# Designing a minibinder for a DUF424 protein

The target is a DUF424 domain-containing protein from Candidatus Woesearchaeota.

Target sequence: MIVKTHISNDNKLILAICDNGLIGNKYEEGEKQLDLASSFYNGKKMEEEAVIELIEKAHIINAVGKDSVDCCLKAGVVDKNNIGRIKGIPYAYMVGF

Starting binder: MNIQKILKEFKYYMKKGDLEKLEELIDKLKSEEDQKYKFILKIAIYLQQISRKKLAKEYEKGIKKFGEKKAEKILNKFNLAIEMHFPGLKNQ

Computed backbone of the complex, before any changes:
């Protein structure tokens, strides 16, 4: 998985997580738009265990692809009913308040 | 109204993906003091839906209601996700 960390102005951890094969692609379907060519996703390759550890610390998570979404499910930050799809690609979003 | 209880319930139903419950919670935010929270929660929903159109409309409503500087401050933790994921949305 490719993971980019971002720090908000109030020092909250924001994660962009994407499957390796999806990086650089753009998808549109109806009202949905997903731009994986964005620098928001331009991170480093990380293994699942390290990704799950980061997820547990994150305040906001954007995850795209089966492997990335499965990490969010394993970490318990999203349920399967909160998984959306665009062009058949699963994605998940988690936010803390 | 207890805003902290509403935010806790909102986080719960965001995790569940229950849009009807999320909209019910947002409808409880009637006071002027609550309007910044209503703005935040709608932005969170539209980010989850990855909907540029709804996000742009809600952002414009927030600018009209609060002014540009205050709206940016209210959205602080979401601004990176909006700007990087939906480039050009704030410049329309």

All structures here are modeled, and every effect on binding is an estimate that has not been tested by experiment.

## The binder's helices and connecting loops

Problem 1. With the starting binder as the baseline, what follows from L41Q in helix 3 and L80D in the loop after helix 5?

Solution. The pair is predicted to weaken binding and is dropped. In the baseline, L41 rests against target F97 and L80 against target I14. The variant cannot be placed reliably on the target. Polar side chains plausibly suit these nonpolar partners poorly, though either substitution could be responsible.

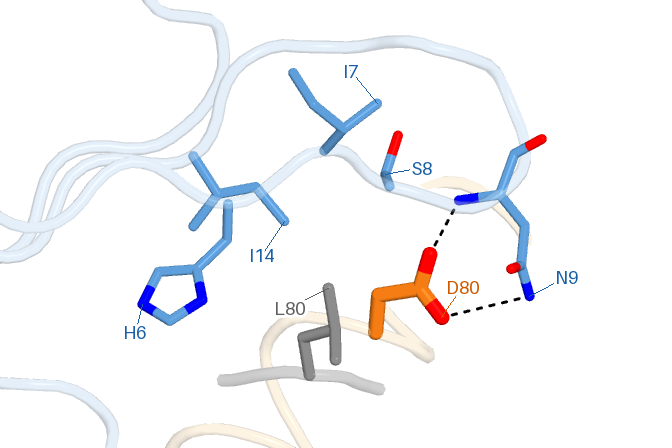
L80D with target H6, S8 and I14, showing the old side chain in gray, the new one in orange and target residues in blue. Each close-up shows one of several predicted models, with close polar atoms joined by dashes; the text goes by what most predictions agree on, which may be fewer bonds.

Problem 2. How does the binder fare with F78H in helix 5 and A81Q in the following loop?

Solution. Predicted binding is about the same, so the baseline stays. H78 trades the phenylalanine's contacts with target I60 and V95 for target F97, while Q81 finds no lasting partner. Gains and losses elsewhere may offset each other.

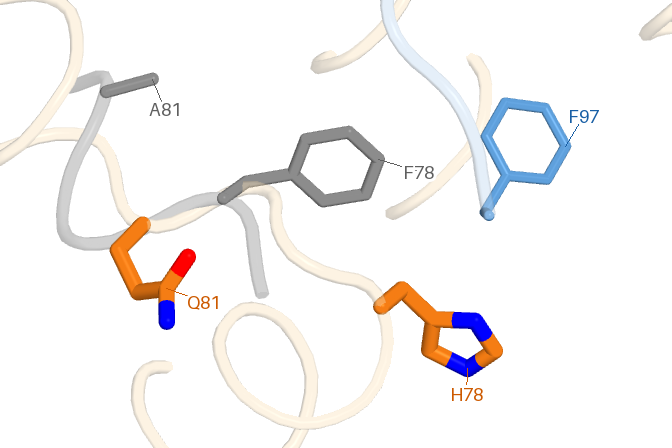
F78H and A81Q with target F97, the old binder overlaid on the new pose.

Problem 3. What do L7N in helix 1 and I50L in the loop after helix 3 do?

Solution. This variant is predicted to bind worse and is set aside. I50 lies against target K32, I86 and Y91. Leucine keeps only Y91 of these, along with the backbone hydrogen bond to target Q33. Position 7 grazes target F97 either way, which suggests that side-chain shape at 50 matters.

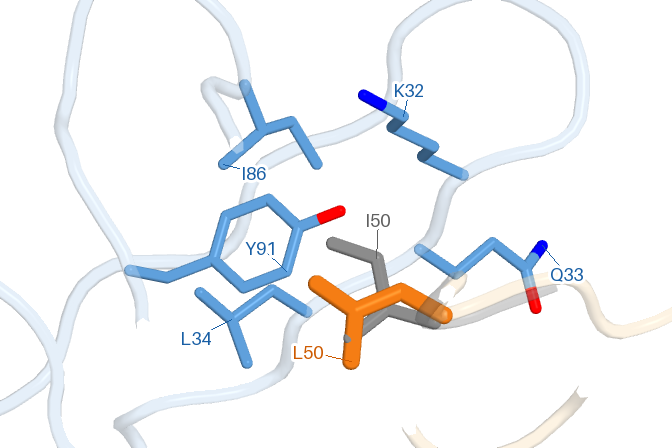
I50L with target K32, Q33, L34, I86 and Y91.

Problem 4. What if helices 3 and 5 each take an arginine, through L41R and K77R?

Solution. By the model, the variant is far less likely to bind, and it is discarded. In the baseline, L41 meets target F97, and K77 hydrogen-bonds to target H59 and the G96 backbone. A charge beside F97 may be costly, but the variant has no dependable bound structure to confirm this.

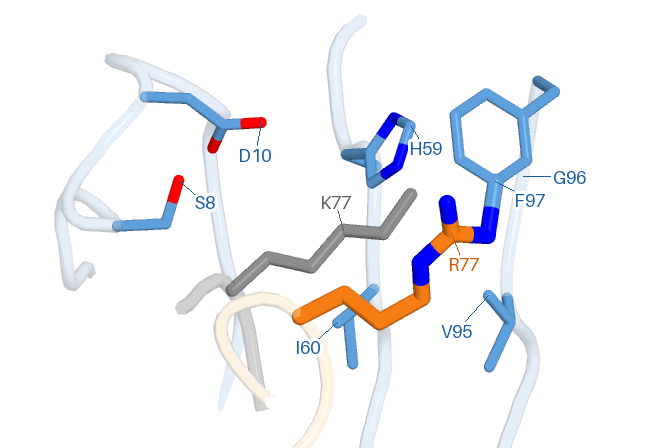
K77R with target residues including H59, G96 and F97.

Problem 5. Do A44V in helix 3 and K54G in helix 4 change the prediction?

Solution. Predicted binding hardly moves, and neither is kept. Valine turns a glancing contact with target F97 into real packing, but binder I40 loses its hold on that ring. Glycine gives up only a faint touch on target E31.

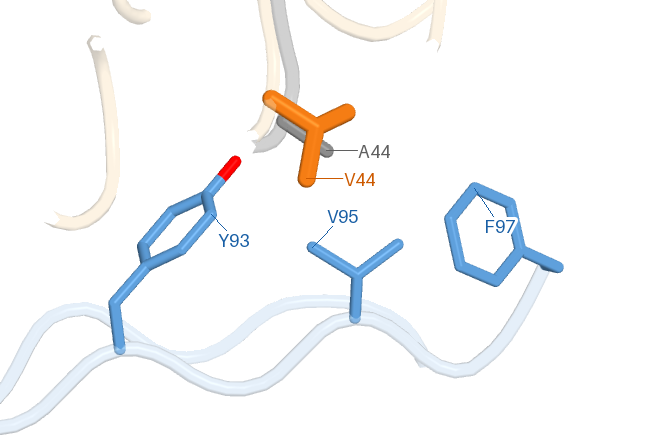
A44V with target Y93, V95 and F97.

Problem 6. What comes of Q48P in helix 3 together with F78E in helix 5?

Solution. The variant is about as likely to bind, by the model, so the baseline stands. P48 loses the hydrogen bond to target N82, but stays against target Y93 and bonds through its backbone to target Y91. E78 gives up most of the packing on target I60 and V95. Neither original side chain appears essential.

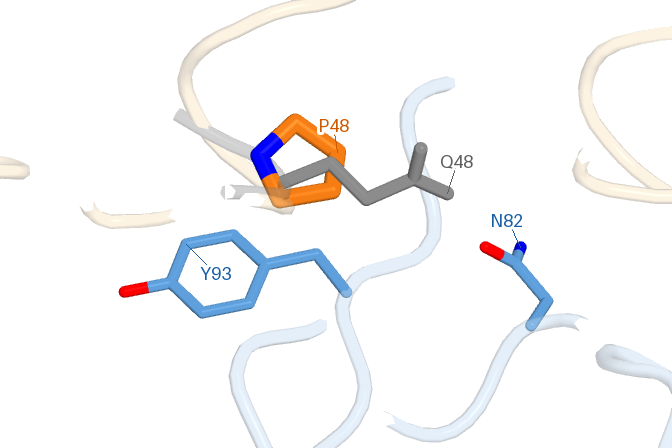
Q48P with target N82 and Y93.

Problem 7. How do K77F in helix 5 and H85M in the following loop compare with the baseline?

Solution. They leave predicted binding much as it is and are not retained. F77 replaces the lysine's hydrogen bonds with packing across target K12, H59 and I60. Position 85 moves from target Y41 to target F40 and Y93. The nonpolar contact may compensate for the lost bonds.

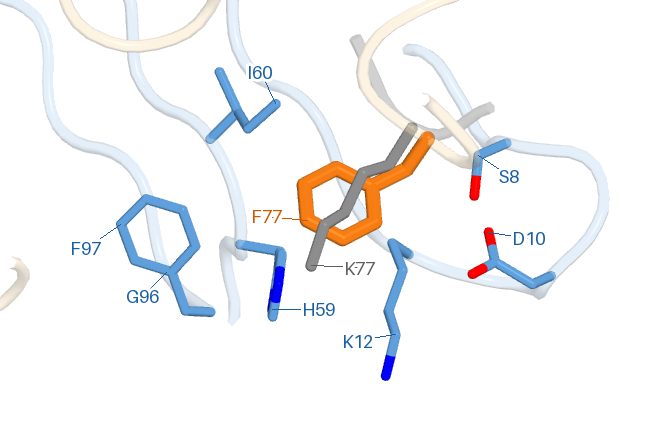
K77F with target residues including K12, H59 and I60.

Problem 8. What is the effect of Q48D in helix 3 and I50T just beyond it?

Solution. The pair is predicted to weaken binding greatly and is rejected. No convincing complex emerges. Threonine is branched like isoleucine but smaller and polar, so it may cover target I86 and Y91 poorly. Aspartate also puts a charge where Q48 meets target Y93 and N82, and the two effects cannot be separated.

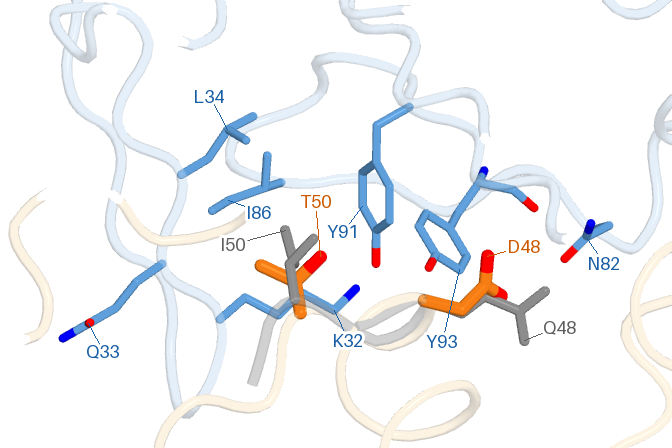
I50T and Q48D overlaid on the earlier pose, with target residues including N82, I86, Y91 and Y93.

Problem 9. What happens with L41S in helix 3 and R52Y in helix 4?

Solution. The variant is predicted to bind about equally well, and the baseline remains. S41 lets go of target F97. Y52 stays against target Q33 and adds a backbone hydrogen bond with target E31. Since a polar residue at 41 is tolerated here, loss of leucine alone seems insufficient to explain the L41Q and L41R variants.

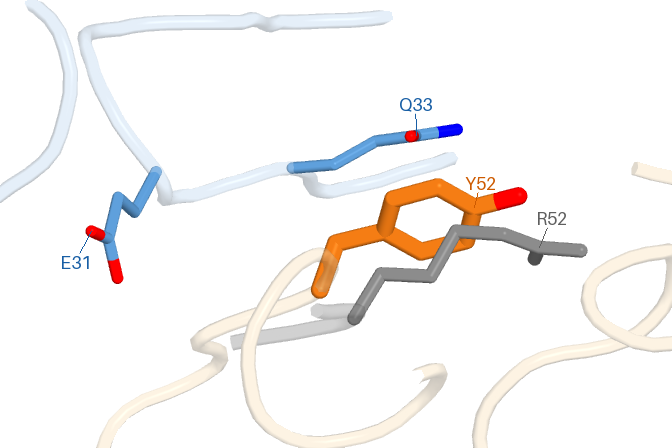
R52Y with target E31 and Q33.

## Around target F40, F97 and E31

Problem 10. Where do F10L in helix 1 and the loop substitution L80Y leave the binder?

Solution. Predicted binding is similar, and both are left behind. The binder shifts on the target, with Y80 meeting target F40 in place of I14. L10 only skims target F97, but binder M14 now reaches that ring, perhaps making up the difference.

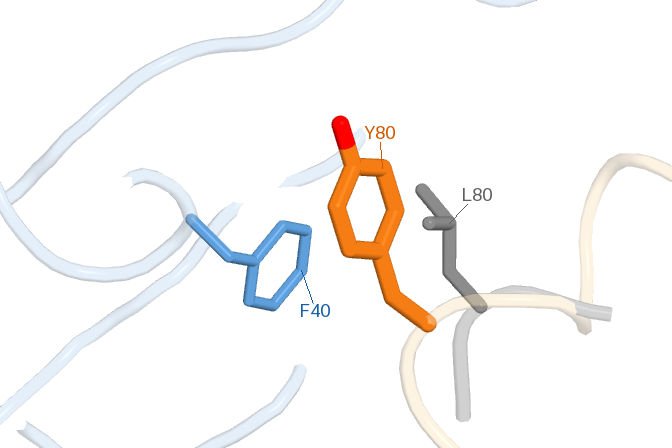
L80Y with target F40, the old binder overlaid on the new pose.

Problem 11. What does added bulk do, as I40F in helix 3 and A81L in the loop after helix 5?

Solution. It makes little difference to predicted binding and is not carried forward. Binder position 40 keeps its contact with target F97, and L81 reaches target F40 and I60. Meanwhile binder L47 loses target Y93 and binder I50 loses target I86, so packing seems mainly to be redistributed.

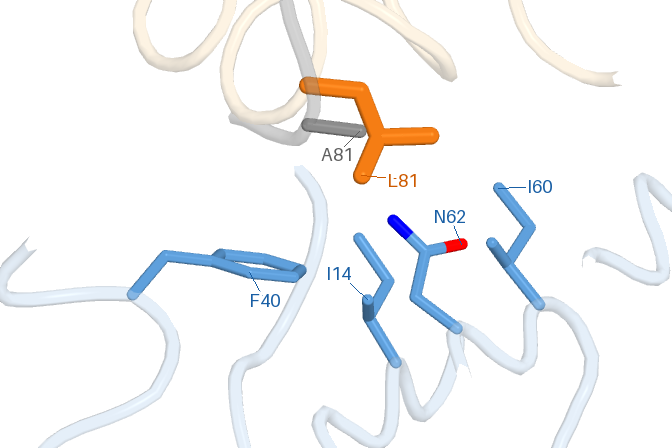
A81L with target I14, F40, I60 and N62.

Problem 12. How does the model respond to K54P in helix 4 and the loop substitution A81T?

Solution. It finds binding about as likely as before, so the baseline holds. P54 settles against target E31, while T81 has no stable partner. Binder Q49 and R52 gain backbone hydrogen bonds, but binder K15 loses its bonds to target G76 and D79, possibly an even trade.

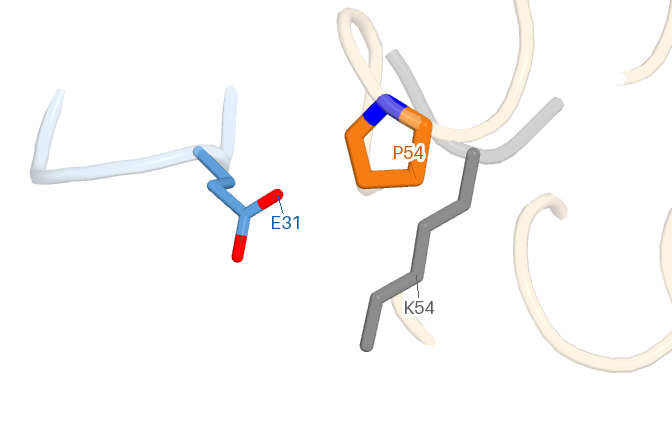
K54P with target E31.

Problem 13. What if F10L in helix 1 is paired with K77L in helix 5?

Solution. This combination is predicted to bind worse and is dropped. It removes the ring that meets target F97 and the amine that bonds to target H59 and G96, and its placement is uncertain. F10L and a nonpolar residue at 77 are each tolerated in other variants, so the contacts do not identify the cause.

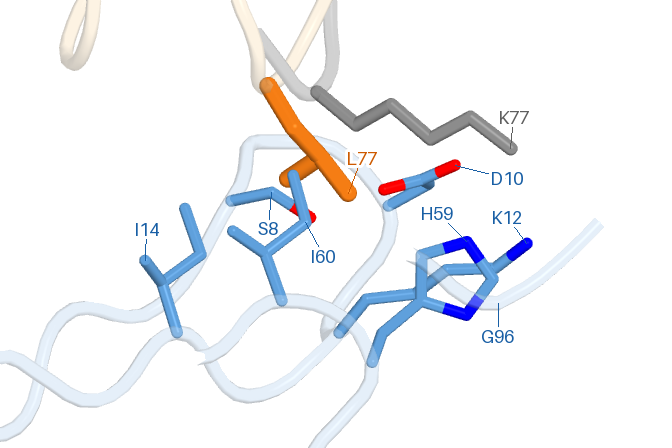
K77L with target residues including H59, I60 and G96.

## The target strand around Y93 and V95

Problem 14. What results from F10Y in helix 1 and L47F in helix 3?

Solution. Predicted binding is essentially unchanged, and neither is adopted. Y10 preserves the aromatic contact with target F97. F47 stays on target Y93 and extends to target N62, so larger rings appear to fit without a clear benefit.

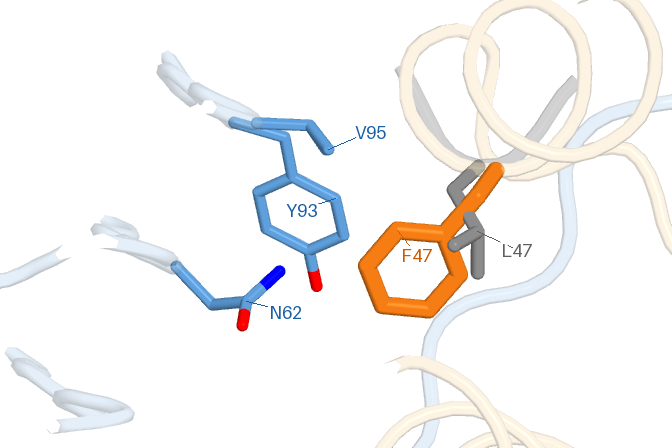
L47F with target N62, Y93 and V95.

Problem 15. How does the binder fare with M14V in helix 1 and N76R in helix 5?

Solution. It is predicted to bind far better, and this variant becomes the baseline. V14 keeps the backbone hydrogen bond to target N82 and adds packing against target V95. R76 has no persistent contact, where asparagine brushes target N9 and D10.

Elsewhere, binder L7 gains target F97, binder H85 gains target I60, and the backbone of binder R52 pairs with target E31, although binder Q48 loses its bond to target N82. Compact valine may let the whole binder seat better, but a contribution from N76R cannot be excluded.

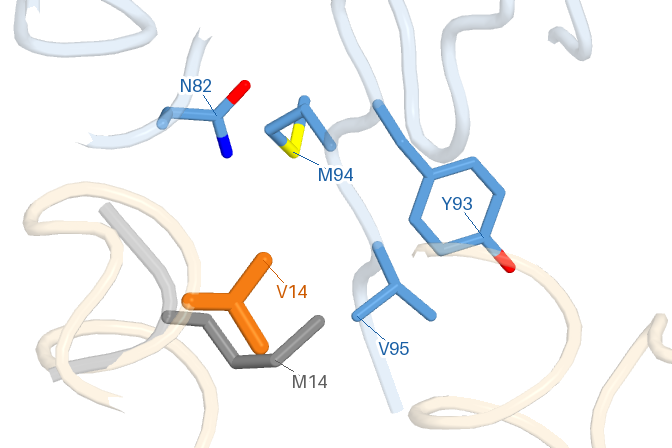
M14V with target N82, Y93, M94 and V95.

## The loops facing target F40 and Y91

Problem 16. On this baseline, what do K77E in helix 5 and M84E in the following loop do?

Solution. They are predicted to weaken binding sharply and are discarded. M84 lies against target F40, whereas glutamate only grazes target H6, I14 and F40. A carboxylate is probably a poor replacement on this largely nonpolar patch. Position 77 now just brushes target D10, before and after the substitution, so repulsion between the acids may contribute.

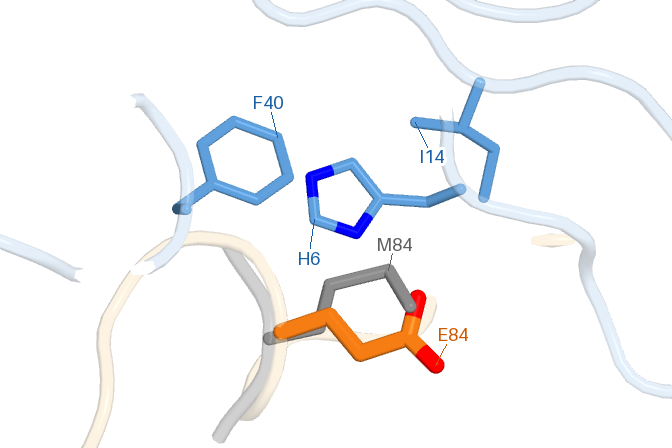
M84E with target H6, I14 and F40.

Problem 17. What follows from A81M and H85Q, both in the loop after helix 5?

Solution. The variant is more likely to bind, by the model, and both substitutions join the baseline. Where alanine has no steady partner, M81 spans target H6, I14 and F40. Q85 leaves target I60 to lie against target F40 and hydrogen-bond to target N62. A long, flexible nonpolar chain and a neighboring amide plausibly match this mixed surface, though neither is tested alone.

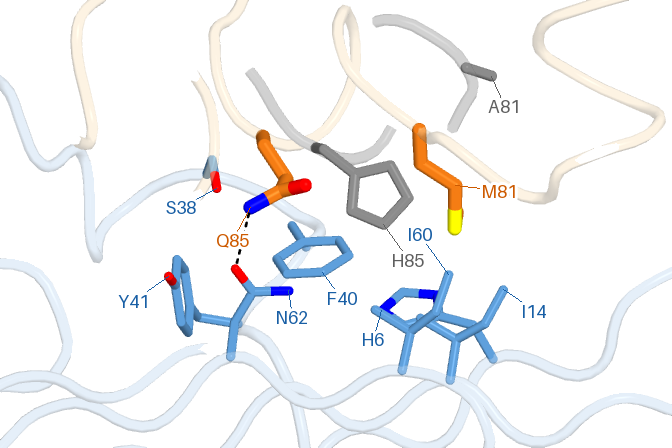
H85Q and A81M with target residues including H6, I14, F40 and N62.

Problem 18. What is the effect of the loop substitutions I50A and N79H?

Solution. Predicted binding is far weaker, and the baseline is retained. I50 nestles among target K32, Q33, L34, I86 and Y91. Alanine keeps the backbone bond to Q33 but packs only against Y91. H79 loses the asparagine's contact with target I14, and binder helix 1 loses contacts with target V95, G96 and F97. An underfilled site at 50 is a likely cause, although N79H may share responsibility.

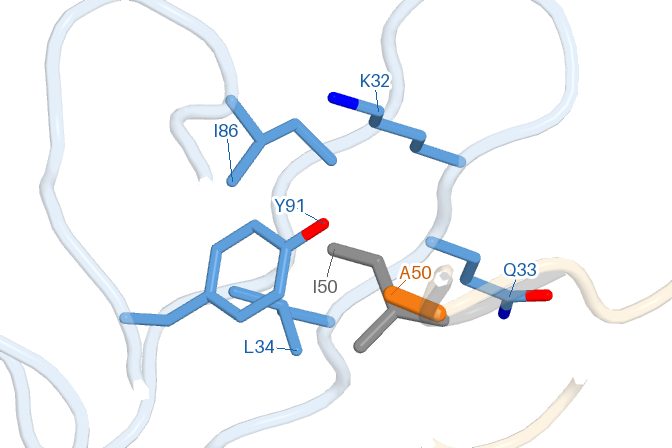
I50A with target K32, Q33, L34, I86 and Y91.

## The whole interface

The best design carries M14V, N76R, A81M and H85Q, and is predicted to bind far better than the starting binder.

Final sequence: MNIQKILKEFKYYVKKGDLEKLEELIDKLKSEEDQKYKFILKIAIYLQQISRKKLAKEYEKGIKKFGEKKAEKILRKFNLMIEMQFPGLKNQ

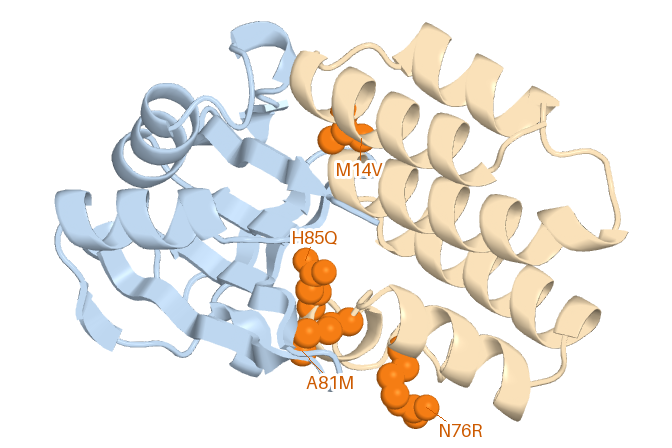
The final complex, with the target in pale blue, the binder in pale orange and the substituted side chains as orange spheres.

The predictions favor well-fitted nonpolar side chains in three areas. In binder helix 1, a compact valine at 14 sits on target Y93 and V95, while L7 and F10 gather around target F97. Beside them, binder K15 hydrogen-bonds to the target backbone and K16 forms a salt bridge with target D79.

At binder position 50, the predictions favor isoleucine, which reaches target I86 and Y91 while its backbone pairs with target Q33. Every variant with leucine, threonine or alanine there is predicted to bind worse, though each carries a second substitution.

Around target F40, they favor methionines at binder positions 81 and 84, with glutamine at 85 bonding to target N62. Bulk alone seems insufficient, since variants with leucine or glutamine at 81 show no predicted gain.

The results argue against shrinking or reshaping I50 and against acids at binder positions 80 and 84. Binder positions 41 and 77 call for caution, as their outcomes vary with the replacement and its companion. Extra contacts often bring no predicted benefit, especially when others are lost elsewhere on the interface.